# Reshaping a minibinder for a Rhodothermus HEPN domain protein

The starting design was a helical minibinder of 64 residues, set against the helices of a SAV-6107-like HEPN domain-containing protein from Rhodothermus.

Target sequence: MEAVVQDRTTEARKLLAAALEELQQARRALEAQPTDYRSLLDHTLKALKAAFRGFLTWHDVPVPEDATLRLMARPCTDLASSLRLYFDLLLPLEAEAPSLLQKDALSVNERERIRNAYFTARNAIATVLSELPATLHPTA

Starting binder: LEELLKLLDPDQRAFFLENAEHFDSGLLSLYAEKIENAKDEKEREEVKERFRSYVDVMRSLINQ

Every structure and outcome here was computed, and none was measured in an experiment.

The binder's fourth helix laid Tyr54, Val57, Met58 and Leu61 around target Ala126. Binder Arg50 formed a salt bridge with target Glu131, and the backbone at the binder's C-terminal end hydrogen-bonded to target Arg27. Binder His22 reached target Arg122 and Asn123, while binder Asp24, Leu27 and Leu30 met target Tyr86, Thr127 and Ser82, respectively. This design was the initial running best, and only an improvement replaced it.

## Trial 1: Gly26→Ser, Leu27→Glu, Glu49→Lys and Asp56→Asn

Carrying Gly26→Ser, Leu27→Glu, Glu49→Lys and Asp56→Asn, the design was predicted to bind far more weakly than the running best. Binder Glu27 traded packing against target Thr127 for a hydrogen bond, and binder Asp24 lost hold of target Tyr86. The new Ser26 only grazed target Leu85, and the other two made no lasting contact. The charge at binder position 27 was a plausible culprit, though not isolated.

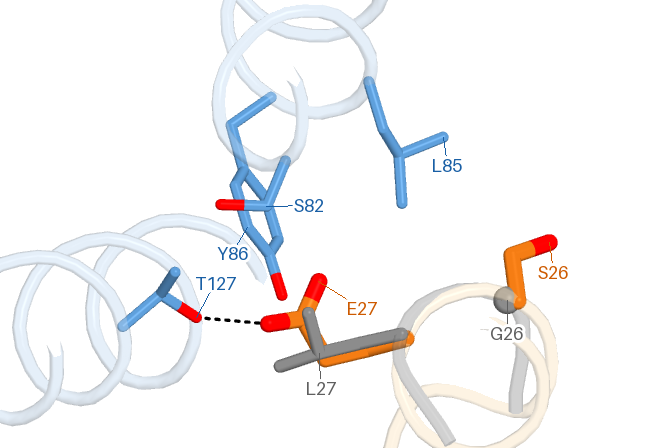
Leu27→Glu and Gly26→Ser near target Ser82, Leu85, Tyr86 and Thr127, with old side chains gray, new ones orange and target residues blue. Only one of the repeated predictions is pictured each time, with dashes for its possible hydrogen bonds; some don't hold up in repeat predictions, and the text doesn't count them.

## Trial 2: Ser53→His

With Ser53→His on the binder, predicted affinity fell far below the running best. Histidine kept serine's contact with target Ser130 and added one with target His137. The ring may have been too bulky there, but the contacts alone did not explain the drop.

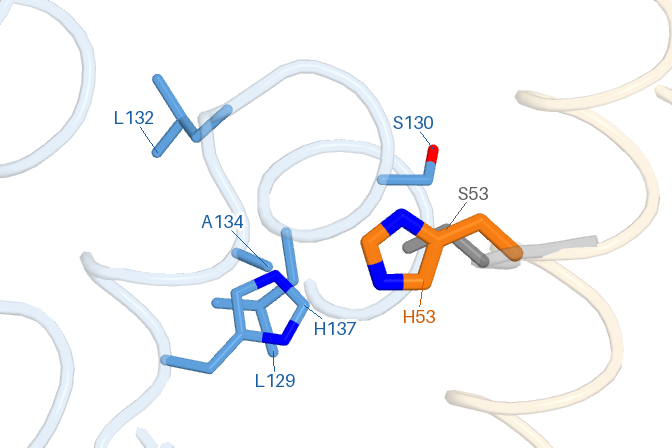
Ser53→His beside target Leu129, Ser130 and His137.

## Trial 3: Gln64→Leu

Gln64→Leu was tried, and modelled binding held steady. Leucine still rested against target Gln24, and the hydrogen bond to target Arg27 survived, as it came from the backbone. Binder Leu61 gained contact with target Leu20 but lost its own backbone bond to target Arg27. The change was not kept.

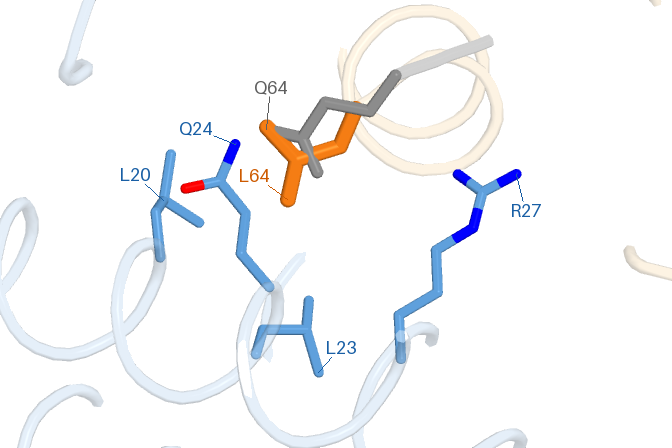
Gln64→Leu beside target Leu20, Gln24 and Arg27.

## Trial 4: Val57→Ser

With Val57→Ser included, the binder was expected to outbind the running best, and the change was carried forward. Serine touched target Ala126 and Leu129, as valine had. Binder Leu61 gave up its backbone bond to target Arg27 but reached target Leu20 and Ile125, and binder Gln64 hydrogen-bonded to the backbone of that same Leu20. The smaller side chain perhaps let the helix settle more snugly.

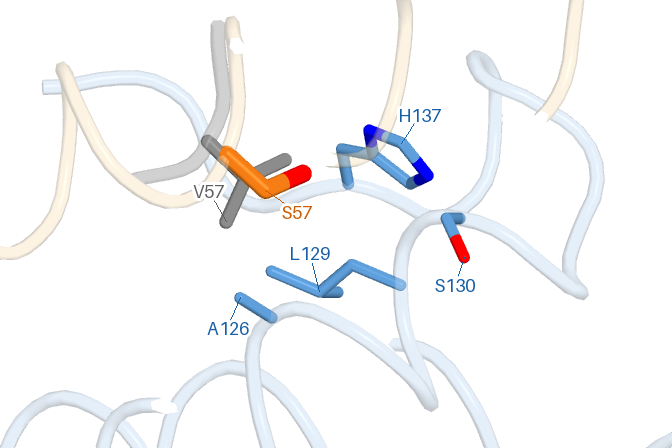
Val57→Ser beside target Ala126, Leu129 and Ser130.

## Trial 5: His22→Glu

After His22→Glu, computed affinity stayed about level, so histidine remained. The hydrogen bond to target Arg122 became a salt bridge, and the backbone bond to target Asn123 persisted. Pairing charges also means stripping water from them, which may have cancelled any gain.

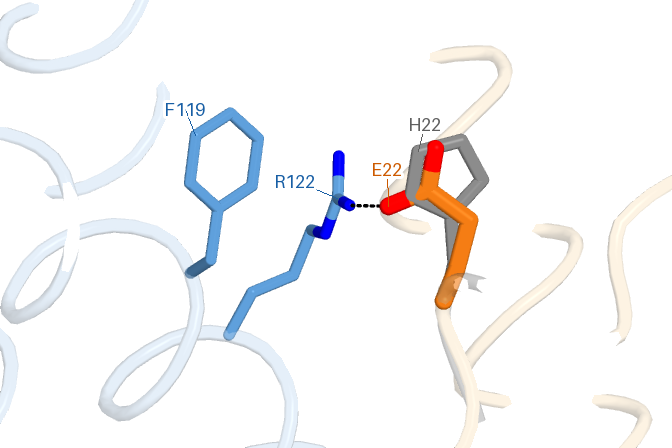
His22→Glu beside target Phe119 and Arg122.

## Trial 6: Gln64→Val

When the binder took on Gln64→Val, its predicted engagement with the target was impaired. Valine kept the contacts with target Gln24 and Arg27 but had no amide to offer the backbone of target Leu20. That hydrogen bond had appeared only with Val57→Ser, which could explain why leucine was tolerated here earlier.

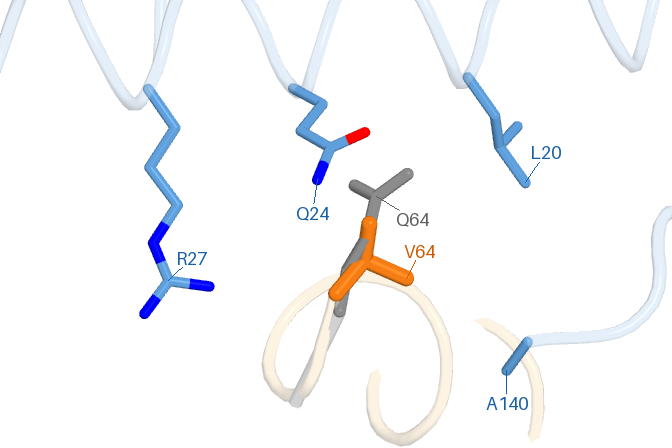
Gln64→Val beside target Leu20, Gln24 and Arg27.

## Trial 7: Phe23→Trp

Carrying Phe23→Trp, the design was modelled as a weaker binder than the running best. Phenylalanine had only brushed target Asn123, and tryptophan found no stable partner. Binder Lys34 gained a hydrogen bond to target Ser81, but binder Asp24 lost its bonds to target Tyr86 and Asn123. The larger ring probably disturbed the loop it shared with that aspartate.

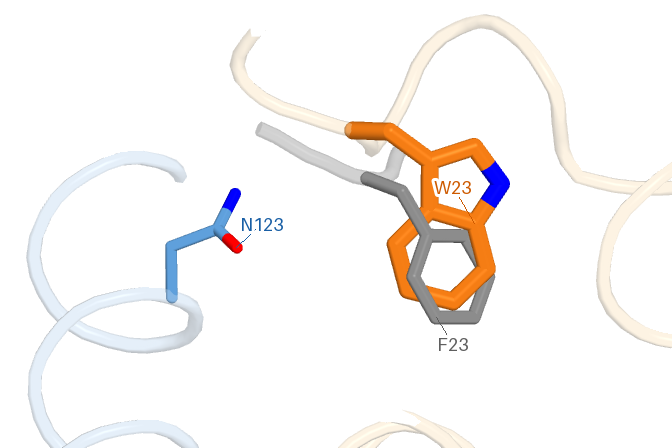
Phe23→Trp beside target Asn123.

## Trial 8: Phe23→Gln, Ser53→Arg, Ser57→Val and Leu61→Met

With Phe23→Gln, Ser53→Arg, Ser57→Val and Leu61→Met on the binder, predicted affinity decreased sharply. Binder Arg53 bonded to the backbone of target Ser130 and touched target His137, but binder Met61 missed target Leu23. Binder His22 and Asp24 also lost their hydrogen bonds to target Arg122 and Tyr86. Restoring valine undid an earlier improvement, though blame could not be assigned to any one change.

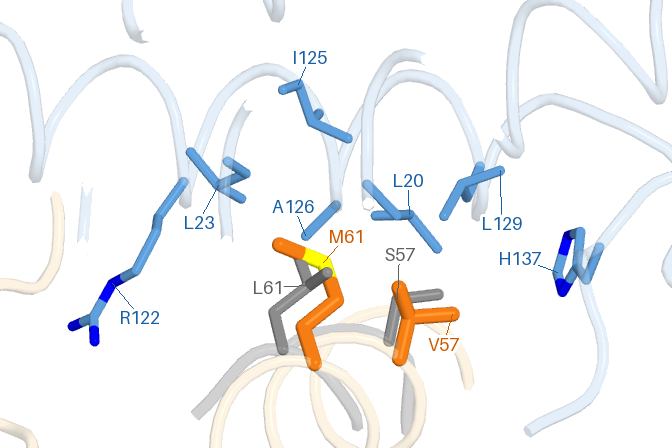
Leu61→Met and Ser57→Val among target Leu20, Leu23, Ile125, Ala126 and Leu129.

## Trial 9: Met58→Gly

Met58→Gly was tried, and modelled binding dropped steeply. Methionine had lain against target Asn123 and Ala126, whereas the variant could not be placed reliably on the target. Glycine removes the side chain and tends to loosen a helix, and either effect could have mattered.

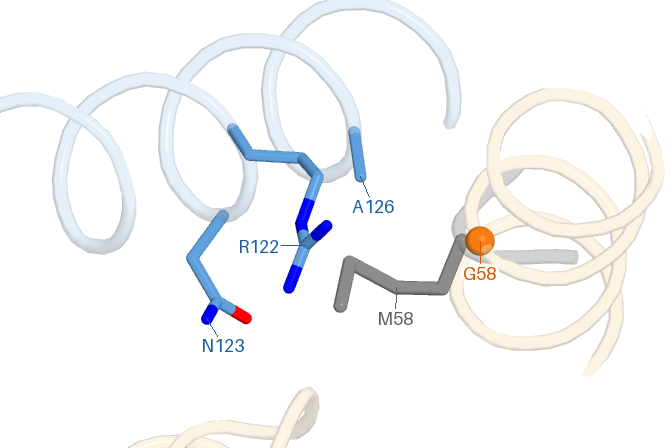
Met58→Gly, overlaid on the earlier design's pose, near target Arg122, Asn123 and Ala126.

## Trial 10: Asp24→Gln

With Asp24→Gln included, the binder was predicted to outbind the running best, and it took over that role. Glutamine gave up the hydrogen bond to target Tyr86 but lay across target Leu85, Tyr86 and Asn123, keeping the backbone bond to the last. Binder Leu27 and Lys34 also picked up target Ser82 and Ser81. A longer, neutral side chain seemed to suit this partly hydrophobic patch.

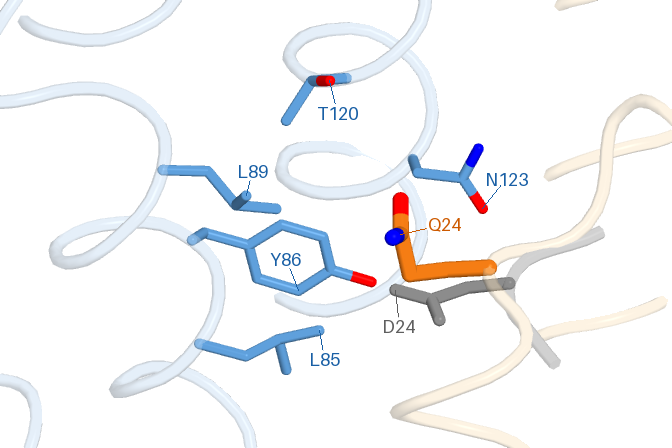
Asp24→Gln among target Leu85, Tyr86, Leu89 and Asn123.

## Trial 11: Leu61→Glu

As a result of Leu61→Glu, computed affinity decreased greatly. Leucine had nestled among target Leu20, Leu23, Arg122, Ile125 and Ala126, and the variant had no dependable binding geometry. Burying a carboxylate in that mostly nonpolar site was probably too costly, even with an arginine nearby.

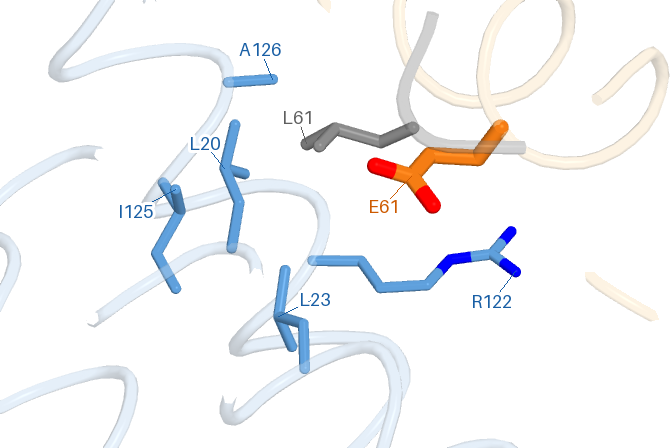
Leu61→Glu with target Leu20, Leu23, Arg122, Ile125 and Ala126.

## Trial 12: Phe23→Asp, Gly26→Pro, Leu27→Pro and Ser53→Gln

When the binder took on Phe23→Asp, Gly26→Pro, Leu27→Pro and Ser53→Gln, its predicted engagement was severely impaired. Binder Leu27 had touched target Ser82 and Thr127, and binder Ser53 target Ser130, but the new complex was too uncertain to read. Adjacent prolines may have distorted the third helix, although the other changes were suspects too.

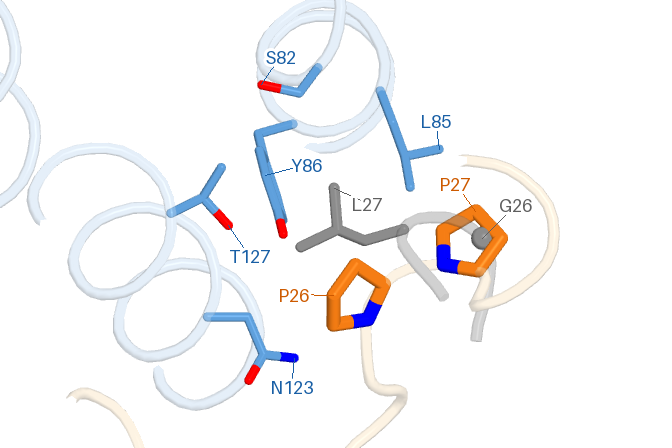
Leu27→Pro and Gly26→Pro with target Ser82, Leu85, Tyr86 and Thr127.

## Trial 13: Phe23→Ser

Carrying Phe23→Ser, the design was predicted to be a much weaker binder. Serine skimmed target Asn123 just as phenylalanine had, but binder Gln24 lost its backbone bond to that residue, and binder Leu27 left target Ser82. This suggested that the phenyl ring braced the loop and positioned its neighbours.

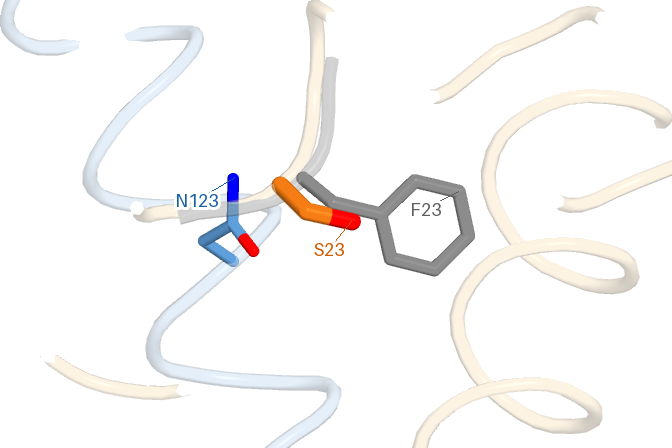
Phe23→Ser beside target Asn123.

## Trial 14: Phe23→Gln

With Phe23→Gln alone on the binder, expected affinity fell far below the running best. The faint touch on target Asn123 remained, so the contacts offered no explanation. A structural need for phenylalanine within the binder would fit this result, along with those for serine and tryptophan.

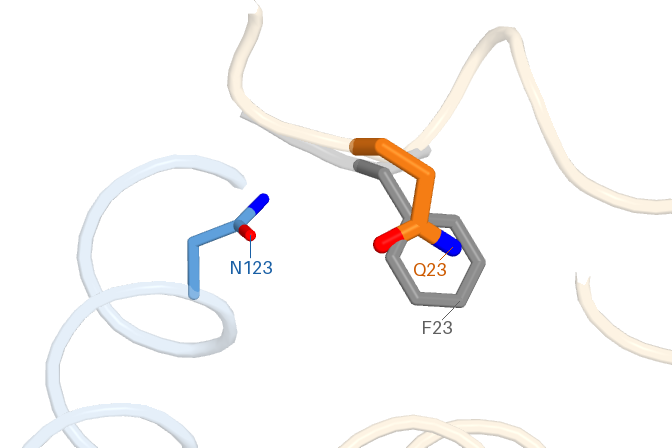
Phe23→Gln beside target Asn123.

## Trial 15: His22→Gln, Ser25→Pro, Leu27→Thr and Arg52→Gln

His22→Gln, Ser25→Pro, Leu27→Thr and Arg52→Gln were tried together, and modelled binding rose, so all four were kept. Binder Thr27 exchanged packing against target Ser82 and Thr127 for a hydrogen bond to target Tyr86. Binder Gln22 preserved histidine's bonds, while binder Lys34 let go of target Ser81. Neither Pro25 nor Gln52 of the binder steadily touched the target, though proline may have stiffened the start of the third helix. No single change could be credited.

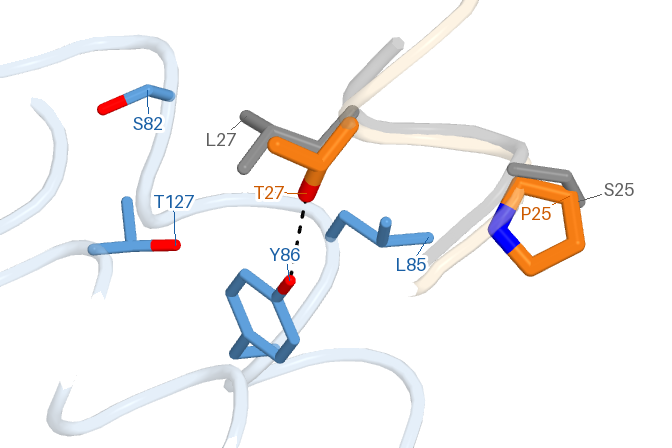
Leu27→Thr and Ser25→Pro near target Ser82, Leu85, Tyr86 and Thr127.

## Trial 16: Gln24→Asp

With Gln24→Asp included, the binder was expected to underperform the running best. Aspartate held on to target Asn123 but no longer covered target Leu85 and Tyr86. This reversal supported the idea that glutamine's reach mattered, even with new neighbours.

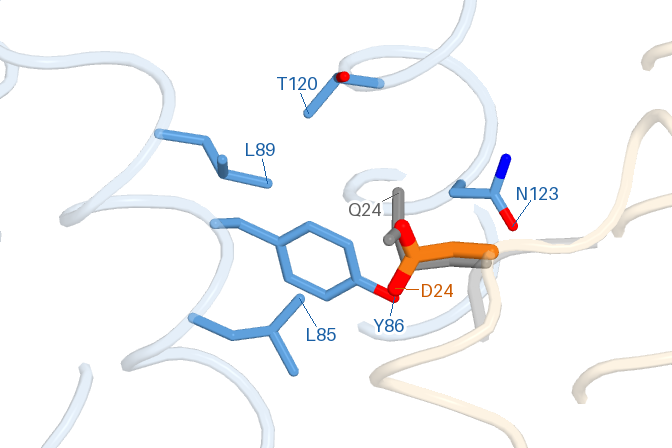
Gln24→Asp near target Leu85, Tyr86, Leu89 and Asn123.

## Trial 17: Phe23→Tyr, Gln24→Ile, Ser57→Asp and Leu61→His

As a result of Phe23→Tyr, Gln24→Ile, Ser57→Asp and Leu61→His, predicted affinity plunged, and no trustworthy arrangement emerged. Binder Ser57 and Leu61 had faced the largely nonpolar surface around target Ala126, probably a poor home for aspartate and histidine. The two loop changes could also have contributed.

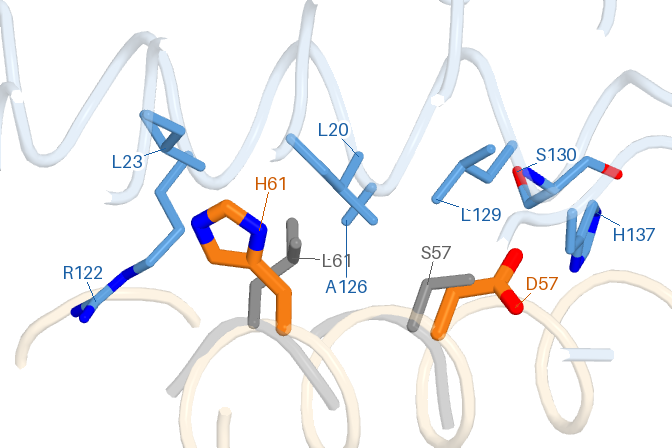
Leu61→His and Ser57→Asp, overlaid on the earlier design's pose, near target Leu20, Leu23, Ala126 and Leu129.

## Trial 18: Lys6→Glu, Leu30→Ile, Lys34→Arg and Arg50→Lys

When the binder took on Lys6→Glu, Leu30→Ile, Lys34→Arg and Arg50→Lys, its modelled engagement was preserved, and the set was not adopted. Binder Ile30 still met target Ser82, binder Lys50 kept the salt bridge to target Glu131, and binder Glu6 stayed out of the interface. Binder Arg34 added links to target Ser81 and Glu131, yet these mostly conservative changes brought no net gain.

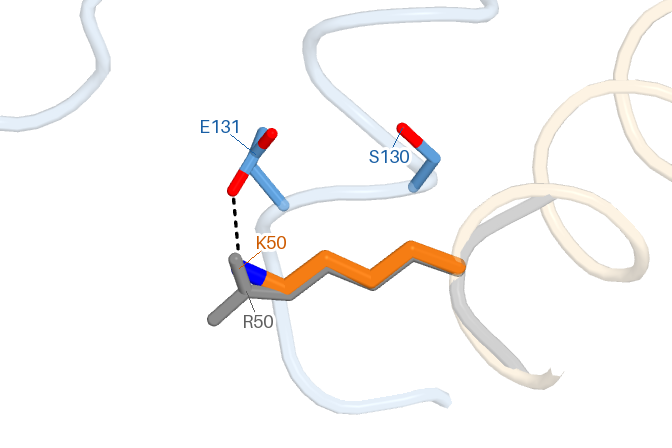
Arg50→Lys beside target Ser130 and Glu131.

## Trial 19: Thr27→Asp

Carrying Thr27→Asp, the design was predicted to bind far more weakly than the running best. Aspartate hydrogen-bonded to both target Tyr86 and Thr127, but binder Gln24 and Tyr54 lost their bonds to target Asn123. Accommodating the charge apparently pulled other parts of the interface out of position.

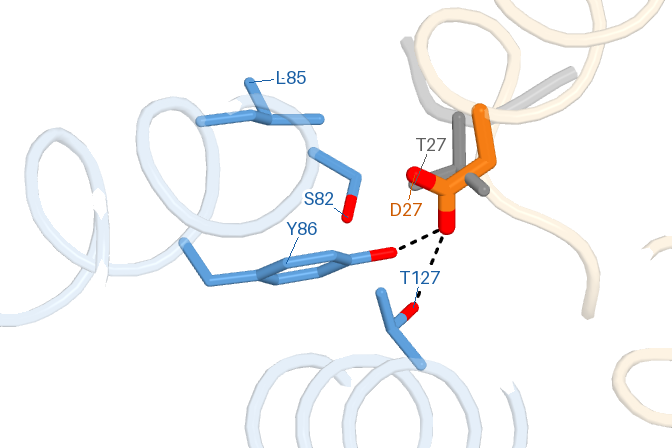
Thr27→Asp near target Ser82, Leu85, Tyr86 and Thr127.

## The best design and what the target wants

The overall best came from trial 15, with a confidently modelled interface and far better predicted binding than the start. It carried His22→Gln, Asp24→Gln, Ser25→Pro, Leu27→Thr, Arg52→Gln and Val57→Ser.

Final binder: LEELLKLLDPDQRAFFLENAEQFQPGTLSLYAEKIENAKDEKEREEVKERFQSYVDSMRSLINQ

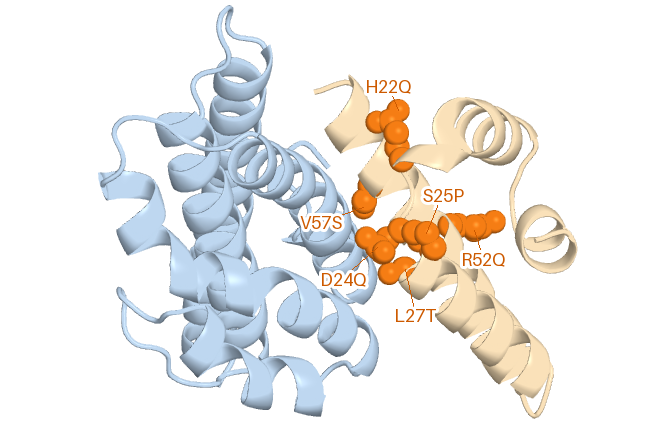
The final complex, with the target pale blue, the binder pale orange and side chains that differ from the start as orange spheres.

On the binder's fourth helix, the predictions favored hydrophobic anchors: Leu61 among target Leu20, Leu23 and Ile125, and Met58 against target Asn123 and Ala126. Beside them they preferred small residues, with serine beating histidine at binder position 53 and valine at 57. At the tip, binder Gln64 was favored over valine once it could reach the target's backbone.

Around the binder's loop, they favored phenylalanine at 23, probably as internal support, and glutamine at 24 to cover target Leu85, Tyr86 and Asn123. Neutral threonine served at binder position 27, though its advantage over leucine was never isolated. There was more freedom at binder position 22, where several polar side chains paired with target Arg122, and at 50, where arginine or lysine paired with target Glu131.

The predictions argued against acids at binder positions 24, 27 and 61, glycine at 58, and replacing the binder's Phe23 merely because it hardly met the target. Extra contacts alone were a poor guide, particularly when they came at the expense of the hydrogen bonds to target Asn123.